A phenylalanine in a loop, next to an aspartate, marks this site on the S1 motif domain of polyribonucleotide nucleotidyltransferase from Christiangramia forsetii. The binder is an antibody Fv. Nothing here is measured: every structure and outcome is a computational prediction.

Target: GSVYEVKVIKVLDFGAVVEYMDAPGNEVLLHISELAWERTNDVNDVLKLGDVLDVKYFGLDPKTRKDKVSRK

Starting design: VH: QVQLQQPGAELVKPGTSMKLSCKASGYTFNFKQAHWVKQRPGQGLEWIGMITIGSGNTKYNENFKSKATLTVDKSSSTAYMQFSSLTSEDSAVYYCVRFFVDYDGGDRLIYYWGQGTTLTVSS VL: DIVLTQSPASLAVSLGQRATISCRASESLDMVGYQILHWYQQKPGQPPKLLIFRASNLASGIPVRFSGSGSRTDFTLTINPVEADDVATYYCHQTLDDPRTFGSGTKLEIK

Folding the sequences together gives this model.
Amino acid sequence: GSVYEVKVIKVLDFGAVVEYMDAPGNEVLLHISELAWERTNDVNDVLKLGDVLDVKYFGLDPKTRKDKVSRK
Amino acid sequence: QVQLQQPGAELVKPGTSMKLSCKASGYTFNFKQAHWVKQRPGQGLEWIGMITIGSGNTKYNENFKSKATLTVDKSSSTAYMQFSSLTSEDSAVYYCVRFFVDYDGGDRLIYYWGQGTTLTVSS
Amino acid sequence: DIVLTQSPASLAVSLGQRATISCRASESLDMVGYQILHWYQQKPGQPPKLLIFRASNLASGIPVRFSGSGSRTDFTLTINPVEADDVATYYCHQTLDDPRTFGSGTKLEIK
């Protein structure tokens, strides 16, 4: 549940790739469903390349086996 | 069920401008991007560009920036592609494509393609 | 621009056999472990139909005899067993970088 400052380095159809500000080179997907409490249908409505934001780390997603973060 | 409505065929003269339409119908209201794809006979598929319906922001394939302008009418759920000064090289099938993310199915992307508009530019 | 090179350009396969179609990208399509490469089927007079998204995920309503594999620059679509309904042209498509690009296509025929 720790909060980290990240920077958007790529926008994909299903989320944004973000890089931890305190650990450059460490990248994670911020999934489109985790961008806001209300439903988001286009990542570009909420985020743009270069945005800096806070995310909460939720550990390994059991379905994808990848790290899960959320802006919520 | 979701459908994207495009005119089936358009016949126009060189040098004219025209606007192709792509109207979404059905119960789904969450199409936030409209993409356009060109296909000439016997040739592959070319991505023209996209428009974000909410913001109106556009991205274009550099090869099409001087040819096409993408717009949207939010109230009618209709995306448009405006051609500048048509030539015979613009004769092709033009597809509109819309998508949304199904959160309940994980990160599934669902793409809907129109049936395409066959544009013929002929003197 | 990311160039997608498909091989073969055409392929003839007997009913019930395995068809294998290759797509090679000029740049890696890997982003944080996701492969941003998709496969489409197109029959004459119809729009393309999504078969596989992100290299290996079967799209809704697509039979399990279609499968995808690969990573980074090398990707494969497999049809096993091939049925008569599979006669079509197949395209790979990347959505990692703009402009989004398609492969040149592979025509599948029954021999």

Heavy and light chain residues carry the prefixes H: and L:, and target residues, such as that phenylalanine, F14, carry none. Numbering runs sequentially along each chain. Each trial modifies the parent, the best design so far.

## Trial 1

In CDR-H3, H:F99 rests against D13, while H:G106 has no lasting target contact. What would you expect H:F99N with H:G106L to do to binding?

Prediction: probably weaken it. Neither new residue holds a contact, and losing the ring against D13 may be the cost.

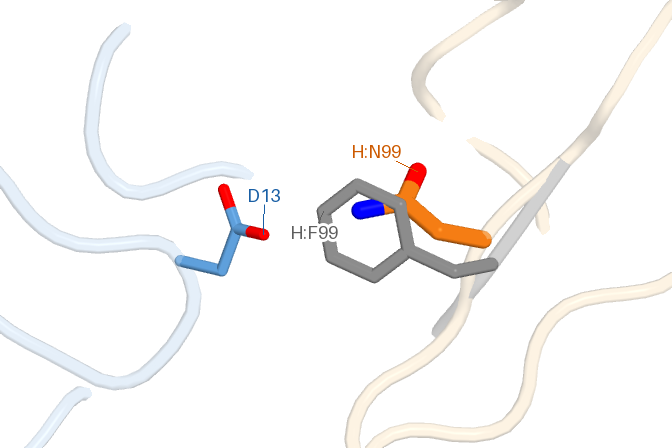
H:F99N beside D13, with the old side chain gray, the new one orange and target residues blue. Only one of the repeated predictions is pictured each time, with dashes for its possible hydrogen bonds; the discussion ignores those that don't recur across predictions.

## Trial 2

H:G54 in CDR-H2 grazes D45, L:V32 in CDR-L1 lies against V17 and E27, and L:R100 in CDR-L3 forms a salt bridge with D13. Are H:G54Y, L:V32Y and L:R100Y worth keeping?

Prediction: no, binding declines sharply. The complex cannot be placed reliably, so any explanation is tentative: the tyrosines add bulk, and one removes D13's positive partner.

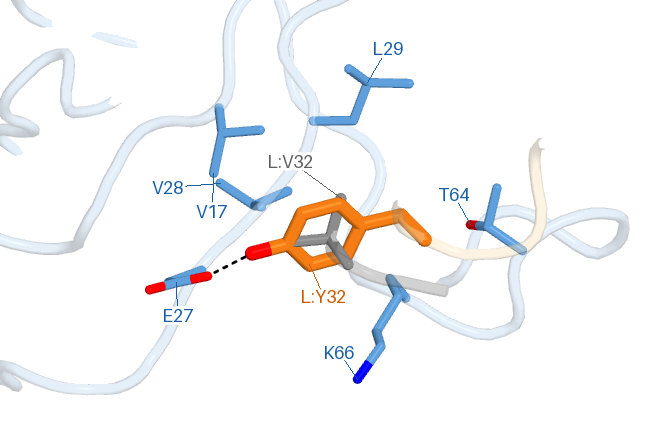
L:V32Y with V17, E27, L29 and K66.

## Trial 3

H:T52 in CDR-H2 brushes D42, N44 and D45. H:Y103 in CDR-H3 touches I32, S33 and R39 and hydrogen-bonds to the T40 backbone. Do H:T52S and H:Y103E make a stronger or weaker binder?

Prediction: stronger, and this becomes the parent. H:S52 hydrogen-bonds to D42 and D45, H:S55 to D45, and H:K59 to N44. H:E103 only skims R39, and H:D107 leaves H31. The smaller serine may let CDR-H2 settle against this polar patch, outweighing the lost contacts.

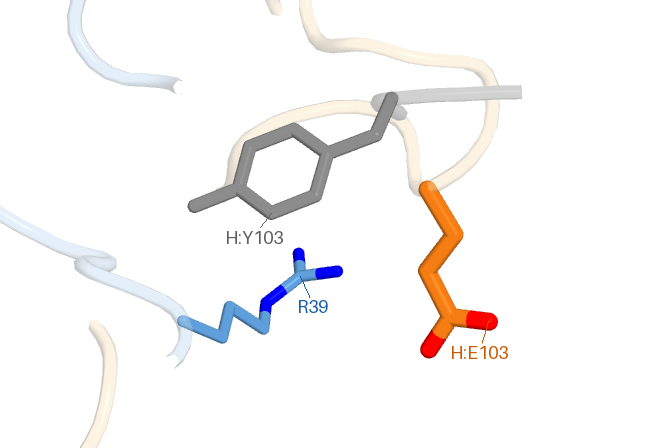
H:Y103E near R39, with the old binder overlaid on the new pose.

## Trial 4

H:E103 skims R39, nearby H:G105 has no stable contact, and L:M31 in CDR-L1 lies against K10 and V17. How would you tag H:E103Q, H:G105Q and L:M31W: better, worse or tie?

Prediction: much worse, with no trustworthy binding arrangement. Rigid tryptophan may not fit where flexible methionine does, though the glutamines could also contribute.

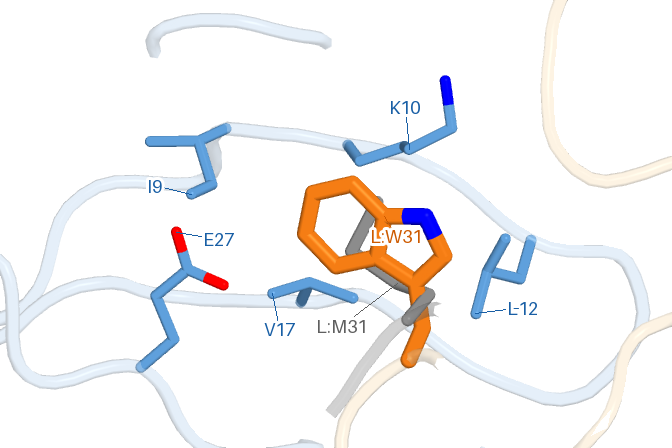
L:M31W with K10, L12 and V17.

## Trial 5

H:S52 hydrogen-bonds to D42 and D45, and L:I36 touches F14. Are H:S52R and L:I36L a gain, a loss or a wash?

Prediction: a loss. The arginine pairs with D42 and touches N44, and the leucine reaches both L12 and F14. However, the H:S55 and H:K59 hydrogen bonds disappear, suggesting that a long side chain displaces its CDR-H2 neighbours.

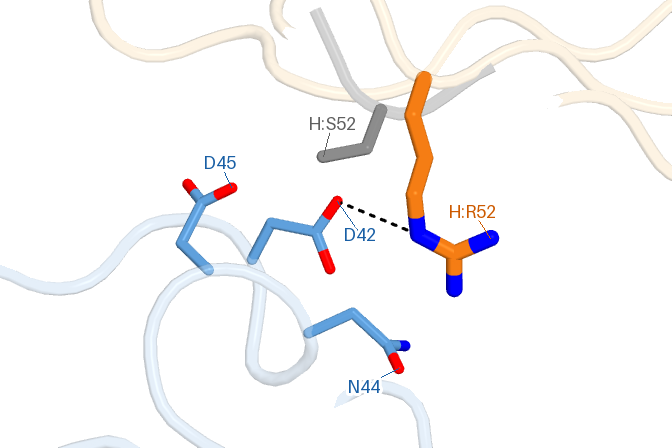
H:S52R with D42, N44 and D45.

## Trial 6

L:V32 meets V17 and E27, L:Y34 meets F14, L29 and K66, and L:R100 pairs with D13. What should L:V32A, L:Y34K and L:R100I do to binding?

Prediction: probably weaken it greatly. No dependable pose emerges. Plausible causes include reduced hydrophobic surface, a lysine near K66 and the missing salt bridge.

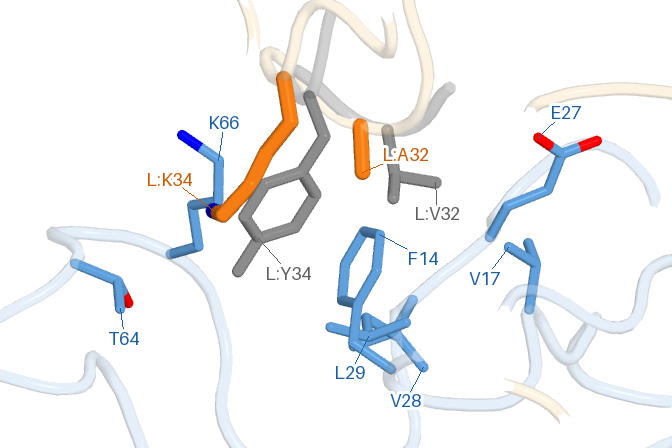
L:V32A and L:Y34K overlaid on the parent's pose, with F14, V17, E27, L29 and K66.

## Trial 7

H:K59 hydrogen-bonds to N44, H:F99 touches D13, and L:V32 contacts V17 and E27. Would H:K59E, H:F99L and L:V32Y be worth adopting?

Prediction: no, binding falls steeply and the pose is uncertain. Glutamate brings negative charge toward an acidic patch. L:V32Y, shared with trial 2, is also suspect but is never tested alone.

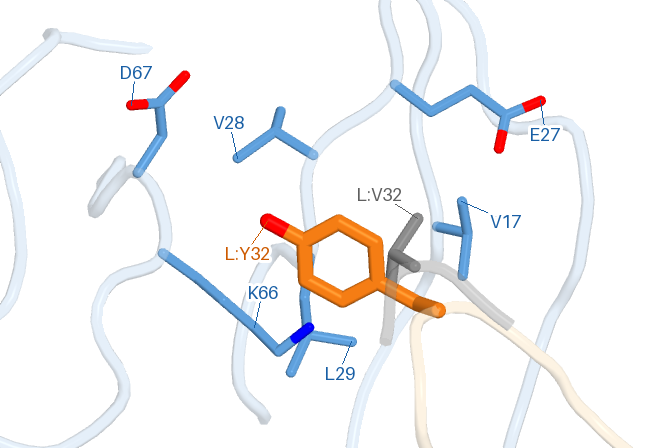
L:V32Y with V17, E27, L29 and K66.

## Trial 8

H:G106 now grazes H31, L:R54 in CDR-L2 leans on F14, and L:L96 in CDR-L3 touches K10. Is the variant with H:G106D, L:R54E and L:L96I stronger or weaker?

Prediction: stronger, so all three carry forward. L:I96 hydrogen-bonds to K10 through its backbone, L:E54 still touches F14, and H:D106 has no lasting contact. H:K32 reaches I32 and H:D107 regains H31, while H:S52 releases D45. A subtle shift in fit may be responsible, but no single replacement can take the credit.

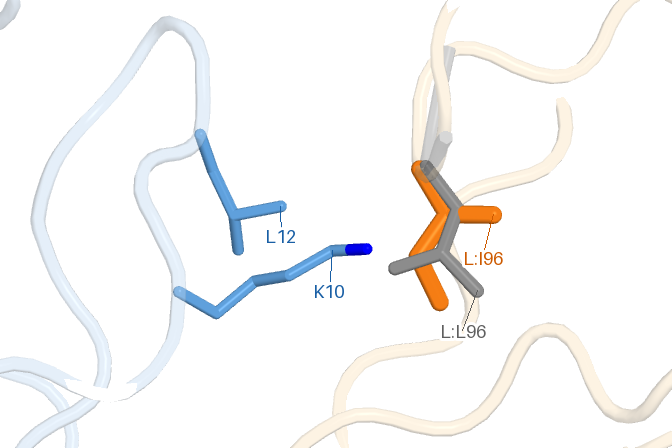
L:L96I with K10 and L12.

## Trial 9

H:K32 in CDR-H1 touches I32, N41 and D42 and hydrogen-bonds to the T40 backbone. H:L109 contacts F14, and L:D97 forms a salt bridge with K10. Better, worse or tie for H:K32R, H:L109V and L:D97Q?

Prediction: worse. Valine keeps F14, but glutamine hardly reaches K10. The arginine sits close to R39, whose salt bridge with H:D104 in the parent is lost, as is the bond from H:Q33 to D13. Repulsion between the arginines may contribute.

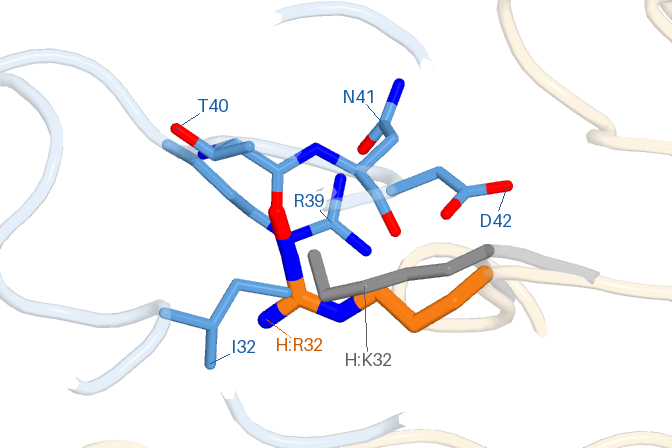
H:K32R with I32, R39, T40, N41 and D42.

## Trial 10

H:S52 hydrogen-bonds to D42, H:F99 touches D13, and the L:I96 backbone bonds to K10. Gain, loss or wash for H:S52P, H:F99P and L:I96F?

Prediction: a loss. The other two positions keep their partners, but H:P52, lacking a hydroxyl, trades D42 for N44. H:K32 and H:Q33 also lose contacts, so the prolines may distort the heavy chain's fit.

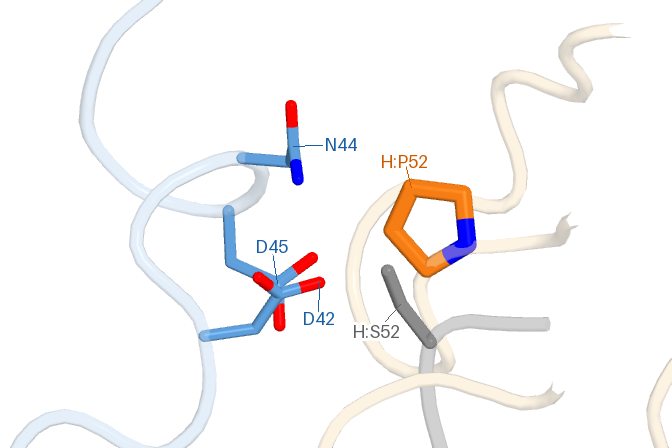
H:S52P with D42, N44 and D45.

## Trial 11

In CDR-H3, H:V101 touches F14 and I32, and H:D104 pairs with R39. L:I96 bonds to K10. What do you expect from H:V101P, H:D104V and L:I96F?

Prediction: probably far weaker binding. L:F96 keeps the backbone bond, but proline loses F14 and H:V104 contacts nothing consistently. R39 is left near H:K32 without its acidic partner, a likely penalty.

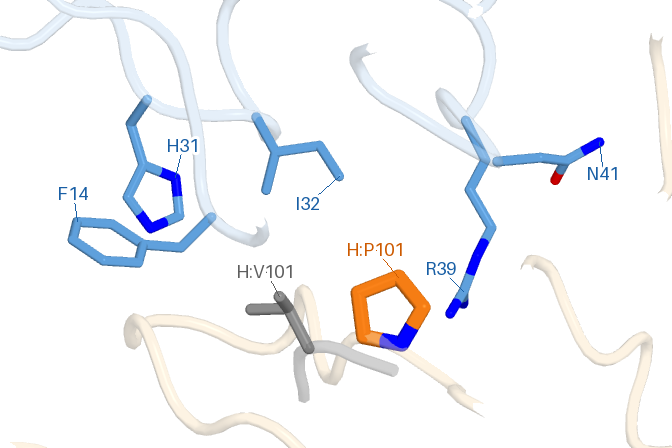
H:V101P with F14, H31, I32 and R39.

## Trial 12

L:G33 in CDR-L1 brushes K66, and L:E54 touches F14. Do L:G33D and L:E54Y deserve keeping?

Prediction: no, binding declines. The aspartate contacts K66 and bonds to it through its backbone, tyrosine retains F14, and H:K32 slips off D42. These contacts do not clearly explain the decline.

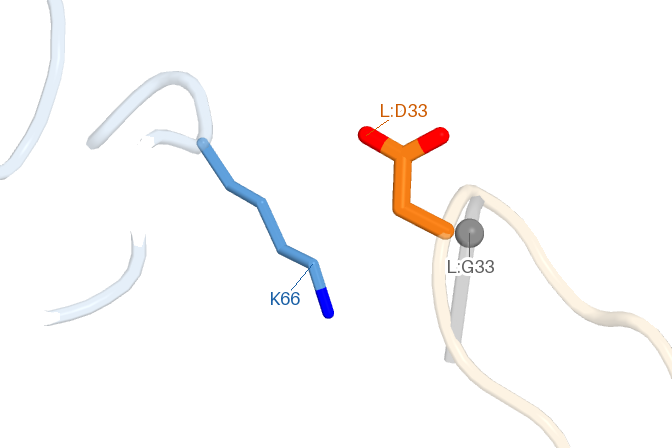
L:G33D beside K66.

## Trial 13

H:F100 in CDR-H3 has no persistent target contact, and L:D97 forms a salt bridge with K10. Is the H:F100T, L:D97N variant stronger or weaker than the parent?

Prediction: stronger, and it becomes the parent. L:N97 hydrogen-bonds to K10, while H:T100 stays off the target. The contacts leave the gain unexplained, but K10 apparently accepts a neutral partner. Asparagine preserves aspartate's length, unlike the glutamine of trial 9.

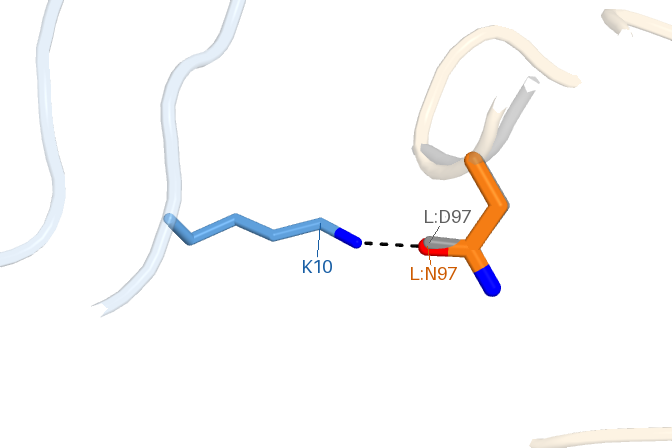
L:D97N beside K10.

## Trial 14

H:S52 hydrogen-bonds to D42, and L:R100 pairs with D13. Which tag suits H:S52G with L:R100G: better, worse or tie?

Prediction: far worse. H:G52 only grazes D42, L:G100 makes no lasting contact, and H:K59 releases N44. Every variant lacking L:R100 fares very poorly, suggesting that its charge matters, although other replacements always accompany its loss.

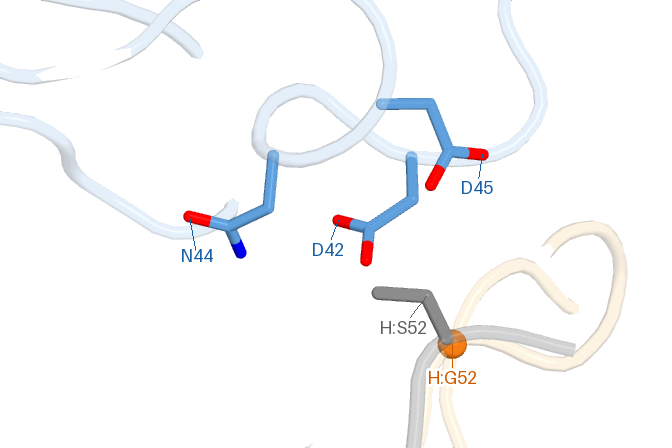
H:S52G with D42, N44 and D45.

## Trial 15

H:F99 touches D13, L:Y34 spans F14, L29 and K66, and L:I96 bonds to K10. Are H:F99N, L:Y34I and L:I96L a gain, loss or wash?

Prediction: a loss. Leucine keeps the K10 bond, but asparagine scarcely meets D13 and L:I34 reaches only F14. CDR-H3 contacts also shift, breaking the salt bridge to R39. The two aromatic rings probably cover surface that smaller side chains cannot.

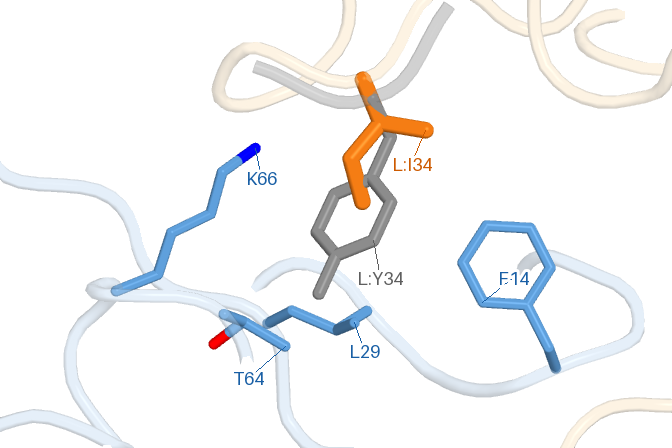
L:Y34I with F14, L29 and K66.

## Trial 16

H:D104 pairs with R39, and L:M31 lies against K10 and V17. How would you expect H:D104Y and L:M31G to affect binding?

Prediction: probably a large weakening. Tyrosine finds no stable contact, and glycine merely brushes V17. H:K32 loses I32 and T40 and again sits near R39, echoing trial 11. Lost packing and unbalanced charge may both contribute.

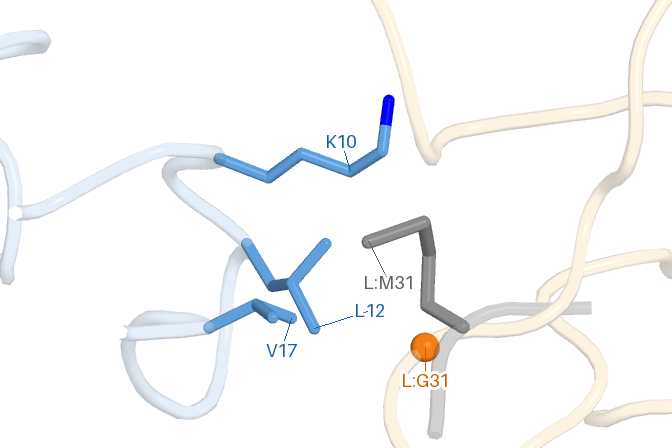
L:M31G with K10, L12 and V17.

## What this target favors

The best design comes from trial 13 and carries H:T52S, H:F100T, H:Y103E, H:G106D, L:R54E, L:L96I and L:D97N. It is predicted to bind far better than the start, with moderate confidence in the modelled interface.

Final design: VH: QVQLQQPGAELVKPGTSMKLSCKASGYTFNFKQAHWVKQRPGQGLEWIGMISIGSGNTKYNENFKSKATLTVDKSSSTAYMQFSSLTSEDSAVYYCVRFTVDEDGDDRLIYYWGQGTTLTVSS VL: DIVLTQSPASLAVSLGQRATISCRASESLDMVGYQILHWYQQKPGQPPKLLIFEASNLASGIPVRFSGSGSRTDFTLTINPVEADDVATYYCHQTINDPRTFGSGTKLEIK

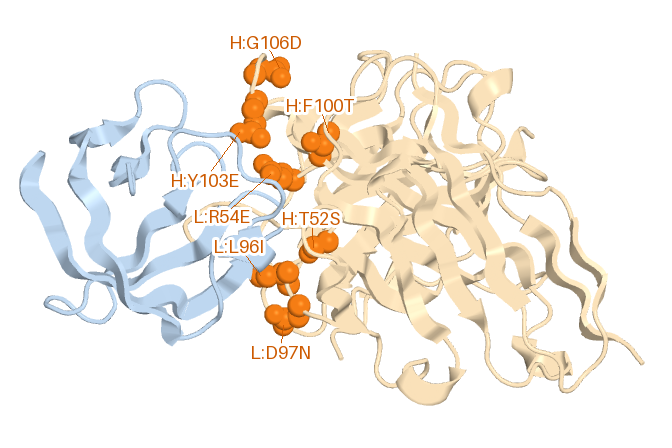
The final complex, with the target pale blue, the binder pale orange and side chains that differ from the start as orange spheres.

Because replacements come in groups, preferences at single positions are inferences. The predictions favor surrounding F14 with hydrophobic side chains at H:V101, H:L109, L:Y34 and L:I36, and covering V17 with the medium-sized L:M31 and L:V32. D13 suits a positive partner at L:R100, an aromatic ring at H:F99, and hydrogen bonds from H:Q33 and H:Y111.

R39 suits an acid at H:D104, with lysine rather than arginine nearby at H:K32. The patch of D42, N44 and D45 favors a small hydroxyl at H:S52, supported by H:S55 and H:K59. K10 is served by the L:I96 backbone and a short polar side chain at L:N97.

The predictions argue against large aromatics or very small residues facing V17, prolines at H:S52, H:F99 or H:V101, and stripping D13 or R39 of its opposite charge. A new contact is a doubtful bargain when it costs the neighbouring hydrogen bonds.